User: What surface does this nanobody cover on its target, a STAS/SEC14 domain-containing protein from Erythrobacter?

Target: MNSLTTRHKVSRNVETGEVYFAISGFWKLEEMQAFLRELNEAAAPIVAQRTPIRVSGEMEGFVPQDRQTGEVIRDHLMMSRKYGLQRVAIVTAPVLVKLQYRRLSQGIEVEFFDSRNEAIAWLRRP

Starting nanobody: QVQLVESGGGLVQPGRSLRLSCAASGYISGDFWVAWYRQAPGKQRELVASIDDGDDTYYADSVKGRFTISRDNGKNTVYLQMNSLKPEDTAVYYCNVPGLDYWGQGTQVTVSS

A model of the two together, with the target as the first chain:
Amino acid sequence: MNSLTTRHKVSRNVETGEVYFAISGFWKLEEMQAFLRELNEAAAPIVAQRTPIRVSGEMEGFVPQDRQTGEVIRDHLMMSRKYGLQRVAIVTAPVLVKLQYRRLSQGIEVEFFDSRNEAIAWLRRP
Amino acid sequence: QVQLVESGGGLVQPGRSLRLSCAASGYISGDFWVAWYRQAPGKQRELVASIDDGDDTYYADSVKGRFTISRDNGKNTVYLQMNSLKPEDTAVYYCNVPGLDYWGQGTQVTVSS
């Protein structure tokens, strides 16, 4: 009846340099910060290898976040670029989420997909 | 908690204008996105326009150039100015804050000769 429920998952494949996440809902600032720390932890072995980081995110059920949360996401993306973030594939994002994410991710190679398989194939391009 | 009430709909002739209002009963800061959707009989609800936390706007191709979304944070209200109305704009119009799980009754807009 109030804010949409948050859900998230994080995993990674160190051998391919890939980090995967799924998120939904409307997030409080502290929740987003905790999730972004989980992403950092998942990426740490890849950062230690000094190899490119490729990210796939599923955003079905995600919605535009408020200004403060959006700024934290943008800052995290910019910082991640310094640590080797190469490209991001976003799967099943609603239209308004695409609009917000494109604004937050300027300067980073980001593409949107309707299926996970297409996203993963794109991430693995040379 | 926060409730959204749409108003301003009506029956108008093609080419005329209407201004819809989206009034919130609780506080909505300018840090939130607000969007207008519409649903015609037998069709799915579709996004019409949005205004983001930086007051940047988005419009569906079908209404771009004719509709204008704006907000007055002092009145806790978002508006949809609809100019040059066409029969295909006939629908129930809803406003929504994407992070809130709430949809009002909407306001009917009918464009007919």

Expert: It covers a hydrophobic helical patch (Val95, Leu96, Leu99), nearby Gln100, the positively charged Arg67 and Arg103, and loops bearing Phe26, Pro64 and Asp66, along with the N-terminus. Numbering is sequential along each chain, not by an antibody scheme. All structures and effects on binding here come from computation, not experiment. Each round is compared with the template, the best design so far.

User: What does D31S do in CDR1?

Expert: Predicted binding is much weaker. The binder's Asp31 lies against the target's Arg67, making a salt bridge and a hydrogen bond between backbones. Serine removes the charge, a plausible cause, but the variant cannot be placed reliably, so its contacts are unknown.

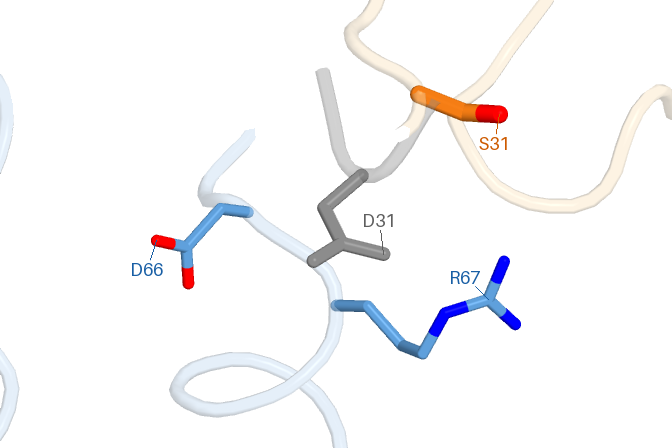
D31S near the target's Asp66 and Arg67, overlaid on the template's pose, with the old side chain gray, the new one orange and target residues blue. In every panel, a dashed line is a polar contact in that particular model; a bond that most other predictions lack is treated as absent in the text.

User: And G30M+D52K+D53N, across CDR1 and CDR2?

Expert: A large predicted loss, with no trustworthy pose. The binder's Asp52 and Asp53 pair with the target's Arg103, while Gly30 only grazes Arg67. Asparagine cancels a negative charge and lysine reverses one, which probably suits this basic patch poorly, though the mutations are not separated.

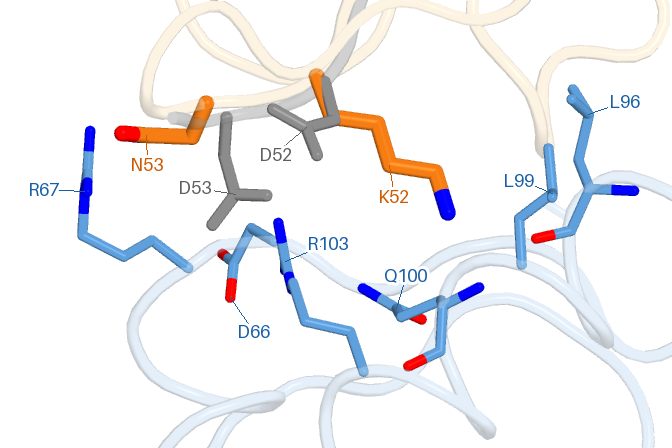
D52K and D53N overlaid on the template's pose, near the target's Arg67, Leu99 and Arg103.

User: How about D52A+P98E?

Expert: The pair is predicted to be strongly deleterious, and its placement is uncertain. Alanine cannot keep Asp52's salt bridge to the target's Arg103. In CDR3, glutamate puts a charge where Pro98 rests on the target's nonpolar Pro64. Either could be responsible.

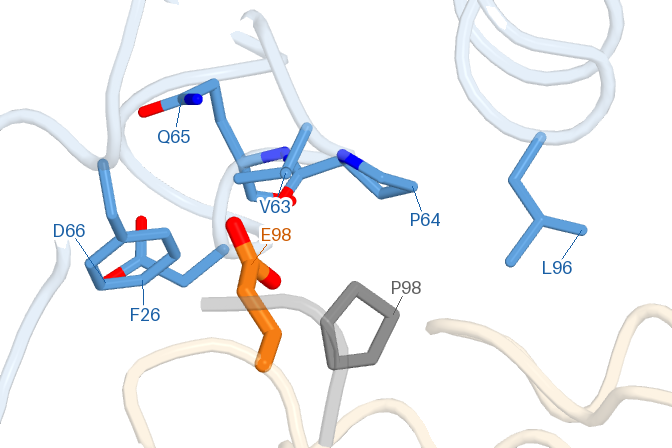
P98E overlaid on the template's pose, near the target's Phe26, Pro64 and Asp66.

User: What happens with G30S+F32Y+G54D?

Expert: Predicted binding is stronger, and this becomes the template. Where Gly54 only brushed the target's Arg103, Asp54 forms salt bridges with Arg67 and Arg103. Tyr32 keeps the phenylalanine's contact with the target's Phe26 and also reaches Asp66. Ser30, like the glycine, hardly meets Arg67, and the binder's Ser50 settles against the target's Leu96. This round alone cannot divide the credit.

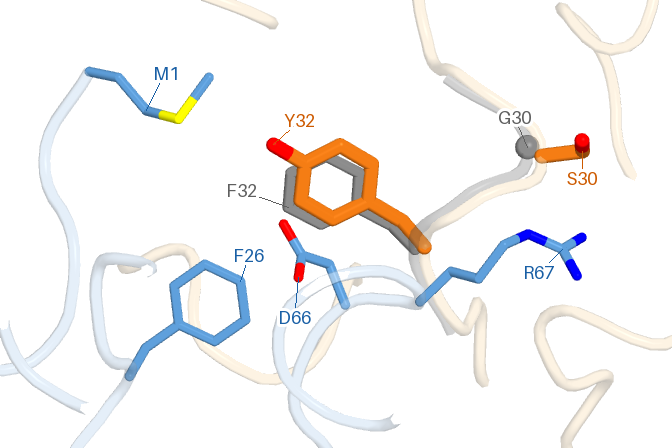
F32Y and G30S beside the target's Phe26, Asp66 and Arg67.

User: What about I28S+W33D+G99P?

Expert: The predicted loss is large, and no reliable pose emerges. The binder's Trp33 spans the target's Pro64, Leu96, Leu99 and Gln100, a mostly nonpolar surface ill suited to aspartate. Gly99 hydrogen-bonds to the backbone of the target's Leu4, which proline, rigid and lacking an amide hydrogen, may prevent. Ile28 has no lasting contact to lose.

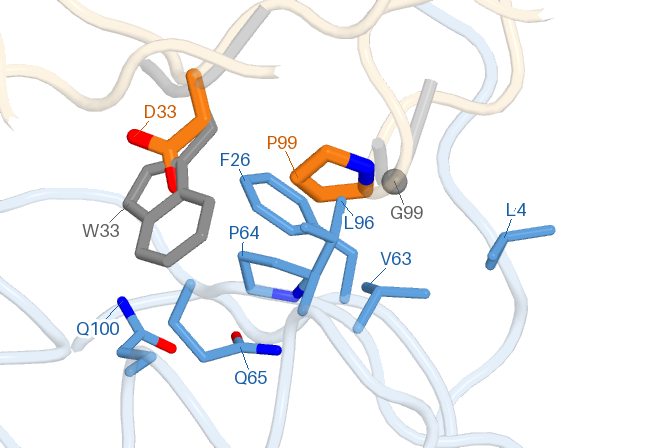
W33D and G99P overlaid on the template's pose, near the target's Leu4, Pro64, Leu96 and Gln100.

User: And the reversion D54G?

Expert: Predicted binding is weaker. The salt bridges to the target's Arg67 and Arg103 disappear, leaving glycine at the fringe of Arg103. This isolates the binder's Asp54 as a contributor, probably through its charge, so it stays.

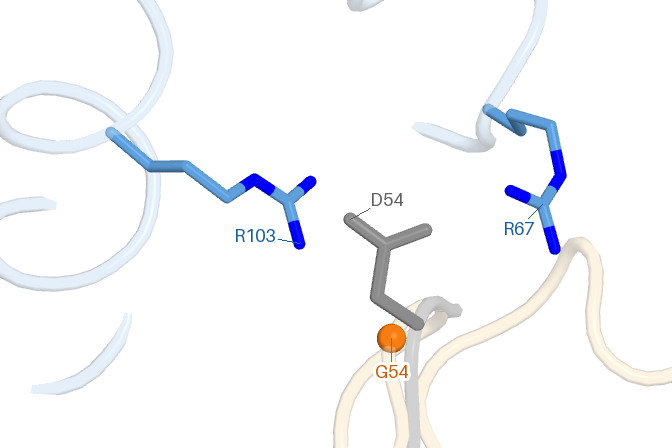
D54G beside the target's Arg67 and Arg103.

User: What comes of L100H+D101T in CDR3?

Expert: A predicted gain, and both mutations enter the template. Leu100 rested on the target's Met1, whereas His100 lies against Phe26 and hydrogen-bonds to Asp66. Thr101 gives up the aspartate's backbone bond to the target's Asn2.

Elsewhere, the binder's framework Leu47 gains contact with the target's Val95, Tyr32 leaves Phe26 and Asp66, and Asp31 loses its backbone bond to Arg67. With so much exchanged, the contacts single out no cause.

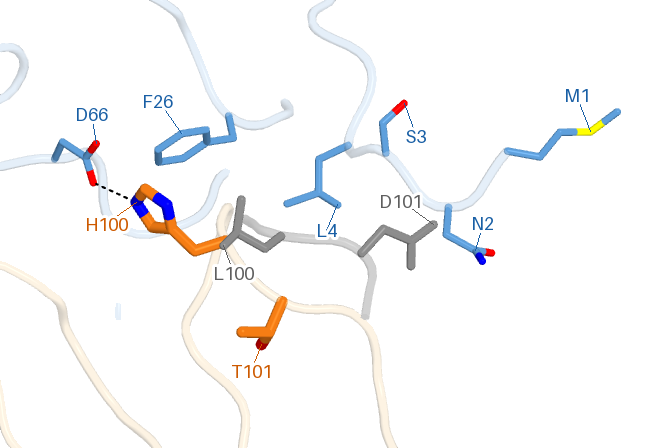
L100H and D101T near the target's Met1, Asn2, Phe26 and Asp66.

User: How does D31S fare on this template?

Expert: Here it is predicted to be neutral, and it is not carried forward. The salt bridge to the target's Arg67 goes, and Ser31 makes no lasting contact. The binder's Asp31 already lacks its backbone bond in this template, so there may be less to lose.

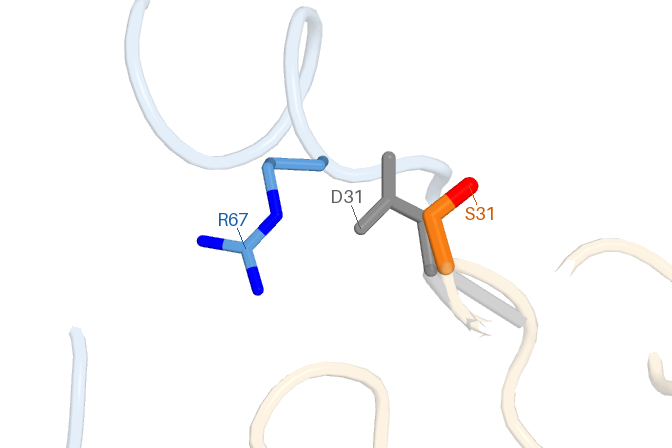
D31S beside the target's Arg67.

User: And Y102I, at the end of CDR3?

Expert: Predicted binding is essentially unchanged. Neither tyrosine nor isoleucine holds a contact with the target, which fits a tolerant position. The template keeps Tyr102.

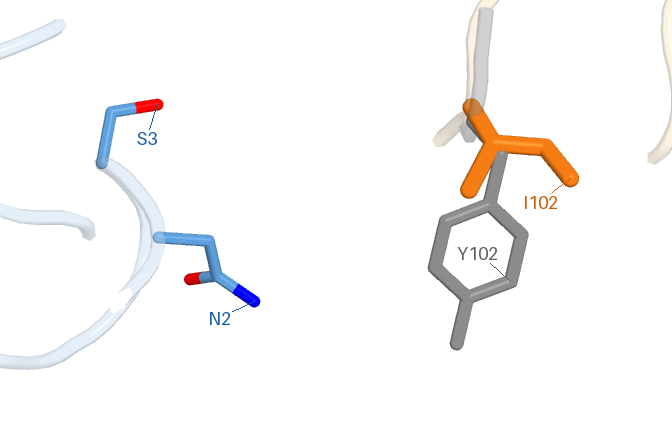
Y102I near the target's Asn2 and Ser3.

User: What does D31I+Y32S+D53P do?

Expert: It brings a large predicted loss and leaves the pose in doubt. The binder's Asp31 pairs with the target's Arg67, and Asp53 with Arg67 and Arg103. Those charges go, and proline may also disrupt Asp53's backbone hydrogen bond to Arg67. Tyr32 only skims the target's Asp66 here, so the aspartates are likelier suspects.

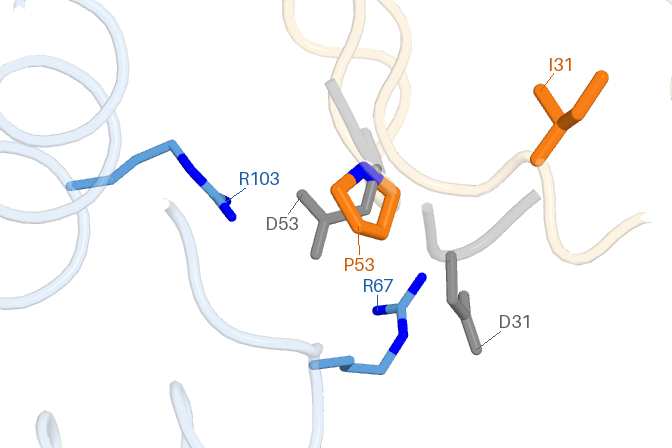
D53P and D31I beside the target's Arg67 and Arg103.

User: And W33I by itself?

Expert: Predicted binding is far weaker, with no dependable pose. Isoleucine is hydrophobic too, but probably too small to replace the tryptophan's broad ring across the target's Pro64, Leu96, Leu99 and Gln100.

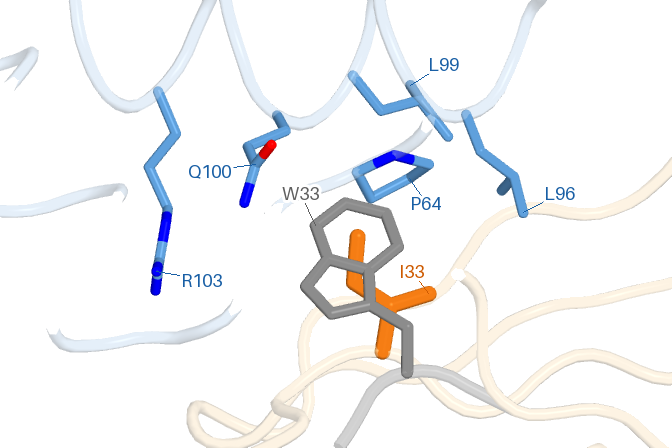
W33I near the target's Pro64, Leu96, Leu99 and Gln100.

User: How about H100M?

Expert: It is predicted to be beneficial and joins the template. Methionine gives up histidine's hydrogen bond to the target's Asp66, but keeps Phe26 and adds Met1 and Ser3, perhaps because a flexible nonpolar chain fits between them. The binder's Tyr32 returns to Phe26 and Asp66, and Asp31 regains its backbone bond to Arg67, although Leu47 leaves the target's Val95.

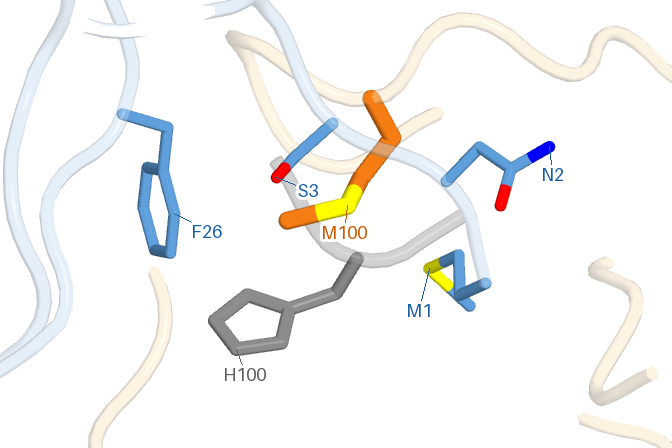
H100M near the target's Met1, Ser3 and Phe26, with the old binder overlaid on the new pose.

User: What does D31S do alongside Met100?

Expert: This time the predicted loss is large. Ser31 only grazes the target's Arg67, without the salt bridge or backbone bond. The binder's Tyr32 also leaves Phe26 and Asp66, and Ser50 leaves Leu96, while Leu47 regains Val95. Asp31 seems to matter most in templates where its backbone also engages Arg67, perhaps by anchoring CDR1.

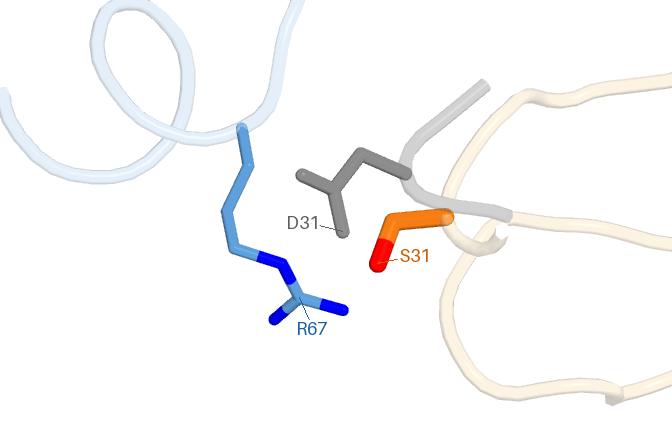
D31S beside the target's Arg67, with the old binder overlaid on the new pose.

User: And D52W?

Expert: Predicted binding is much weaker. Tryptophan lies against the target's Leu99, Gln100 and Arg103, but forfeits the salt bridge to Arg103, and the pose shifts. The binder's Asp31 trades its bond with Arg67's backbone for a different hydrogen bond to that residue, and Tyr32 moves from the target's Phe26 to Arg67. The added bulk apparently cannot make up for the lost charge and altered fit.

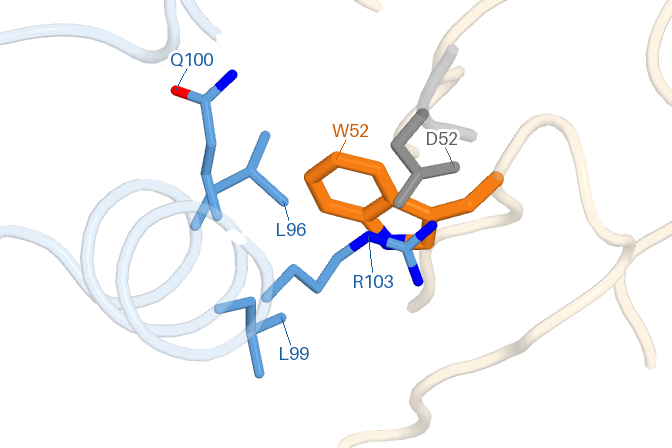
D52W beside the target's Leu99, Gln100 and Arg103.

User: What about D31S+D55G+M100H?

Expert: The combination is predicted to be strongly deleterious, with no credible pose. It replaces the binder's Asp31, partner of the target's Arg67, and Met100, which covers Met1, Ser3 and Phe26. Asp55 has no lasting contact, yet D55G is the only difference from the earlier neutral D31S variant. It may affect CDR2's shape or charge, but the contacts offer no explanation.

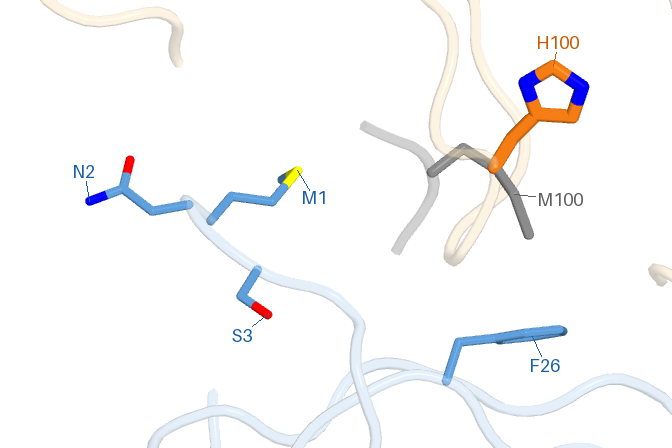
M100H near the target's Met1, Ser3 and Phe26.

User: And D31S+D56G?

Expert: A large predicted loss. As with D31S alone on this template, Ser31 scarcely reaches the target's Arg67, and the binder's Tyr32 and Ser50 lose their contacts. Position 56 has no stable contact before or after, so D31S could account for the result.

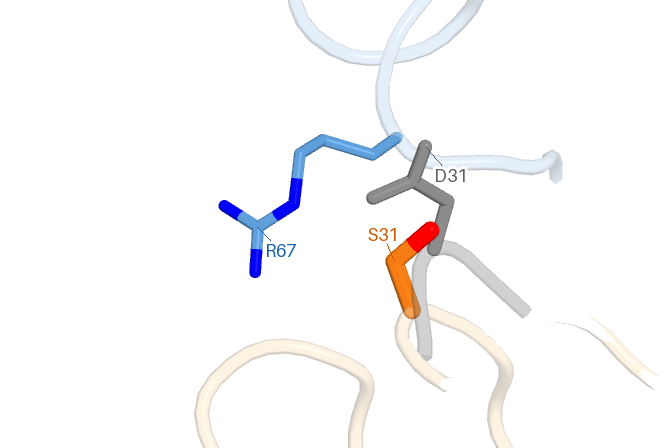
D31S beside the target's Arg67.

User: What happens with D31S+D56G+M100H?

Expert: Predicted binding is weaker, so the template stands. Ser31 again loses its hold on the target's Arg67, the binder's Tyr32 and Ser50 disengage, and His100 only brushes the target's Met1. The loss is smaller than with D31S+D56G, which the contacts do not explain. It suggests that methionine's advantage depends on Asp31.

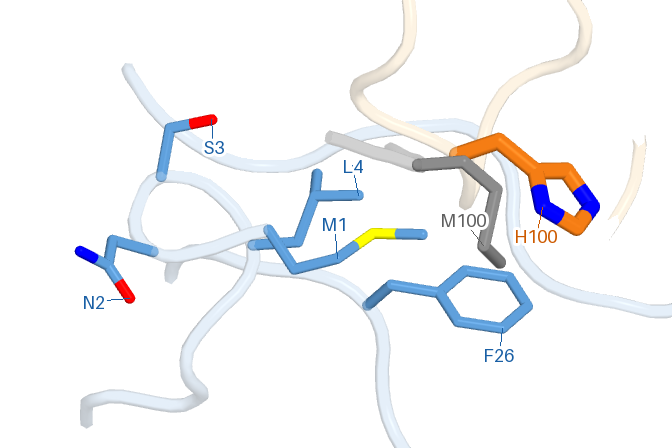
M100H near the target's Met1, Ser3 and Phe26.

User: Which design is best overall?

Expert: The template carrying G30S+F32Y+G54D+L100M+D101T. Its predicted binding is much stronger than the starting nanobody's, and its interface is modelled with confidence.

Final nanobody: QVQLVESGGGLVQPGRSLRLSCAASGYISSDYWVAWYRQAPGKQRELVASIDDDDDTYYADSVKGRFTISRDNGKNTVYLQMNSLKPEDTAVYYCNVPGMTYWGQGTQVTVSS

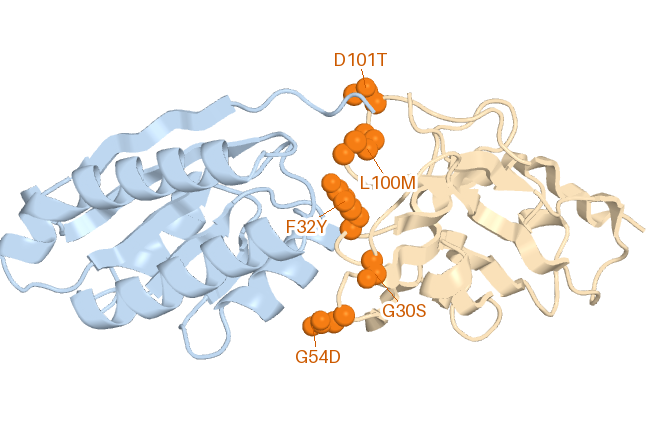
The whole final complex, with the target pale blue, the binder pale orange and side chains that differ from the start as orange spheres.

User: What does this target want from a binder?

Expert: The predictions favor negative charge facing the target's Arg67 and Arg103, supplied by the binder's Asp31, Asp52, Asp53 and Asp54. Single mutations support positions 31, 52 and 54, though the value of Asp31 depends on the template.

They also favor a large aromatic residue, the binder's Trp33, over the target's Pro64, Leu96 and Leu99. The binder's Leu47, Ser50 and Tyr58 flank it on the hydrophobic helix, while Tyr32 covers the target's Phe26 and Asp66, though none is tested alone.

In CDR3, flexible, nonpolar Met100 is preferred to histidine against the target's Met1 and Phe26 when Asp31 is present. The binder's Pro98 rests on the target's Pro64, and Gly99 and Thr101 hydrogen-bond to the backbone of its N-terminus. Binder position 102 tolerates isoleucine.

The predictions argue against removing or reversing the acidic cluster's charge, putting bulk at 52, or shrinking Trp33. Proline at 53 or 99 and glutamate at 98 are also suspect, though they appear only in combinations.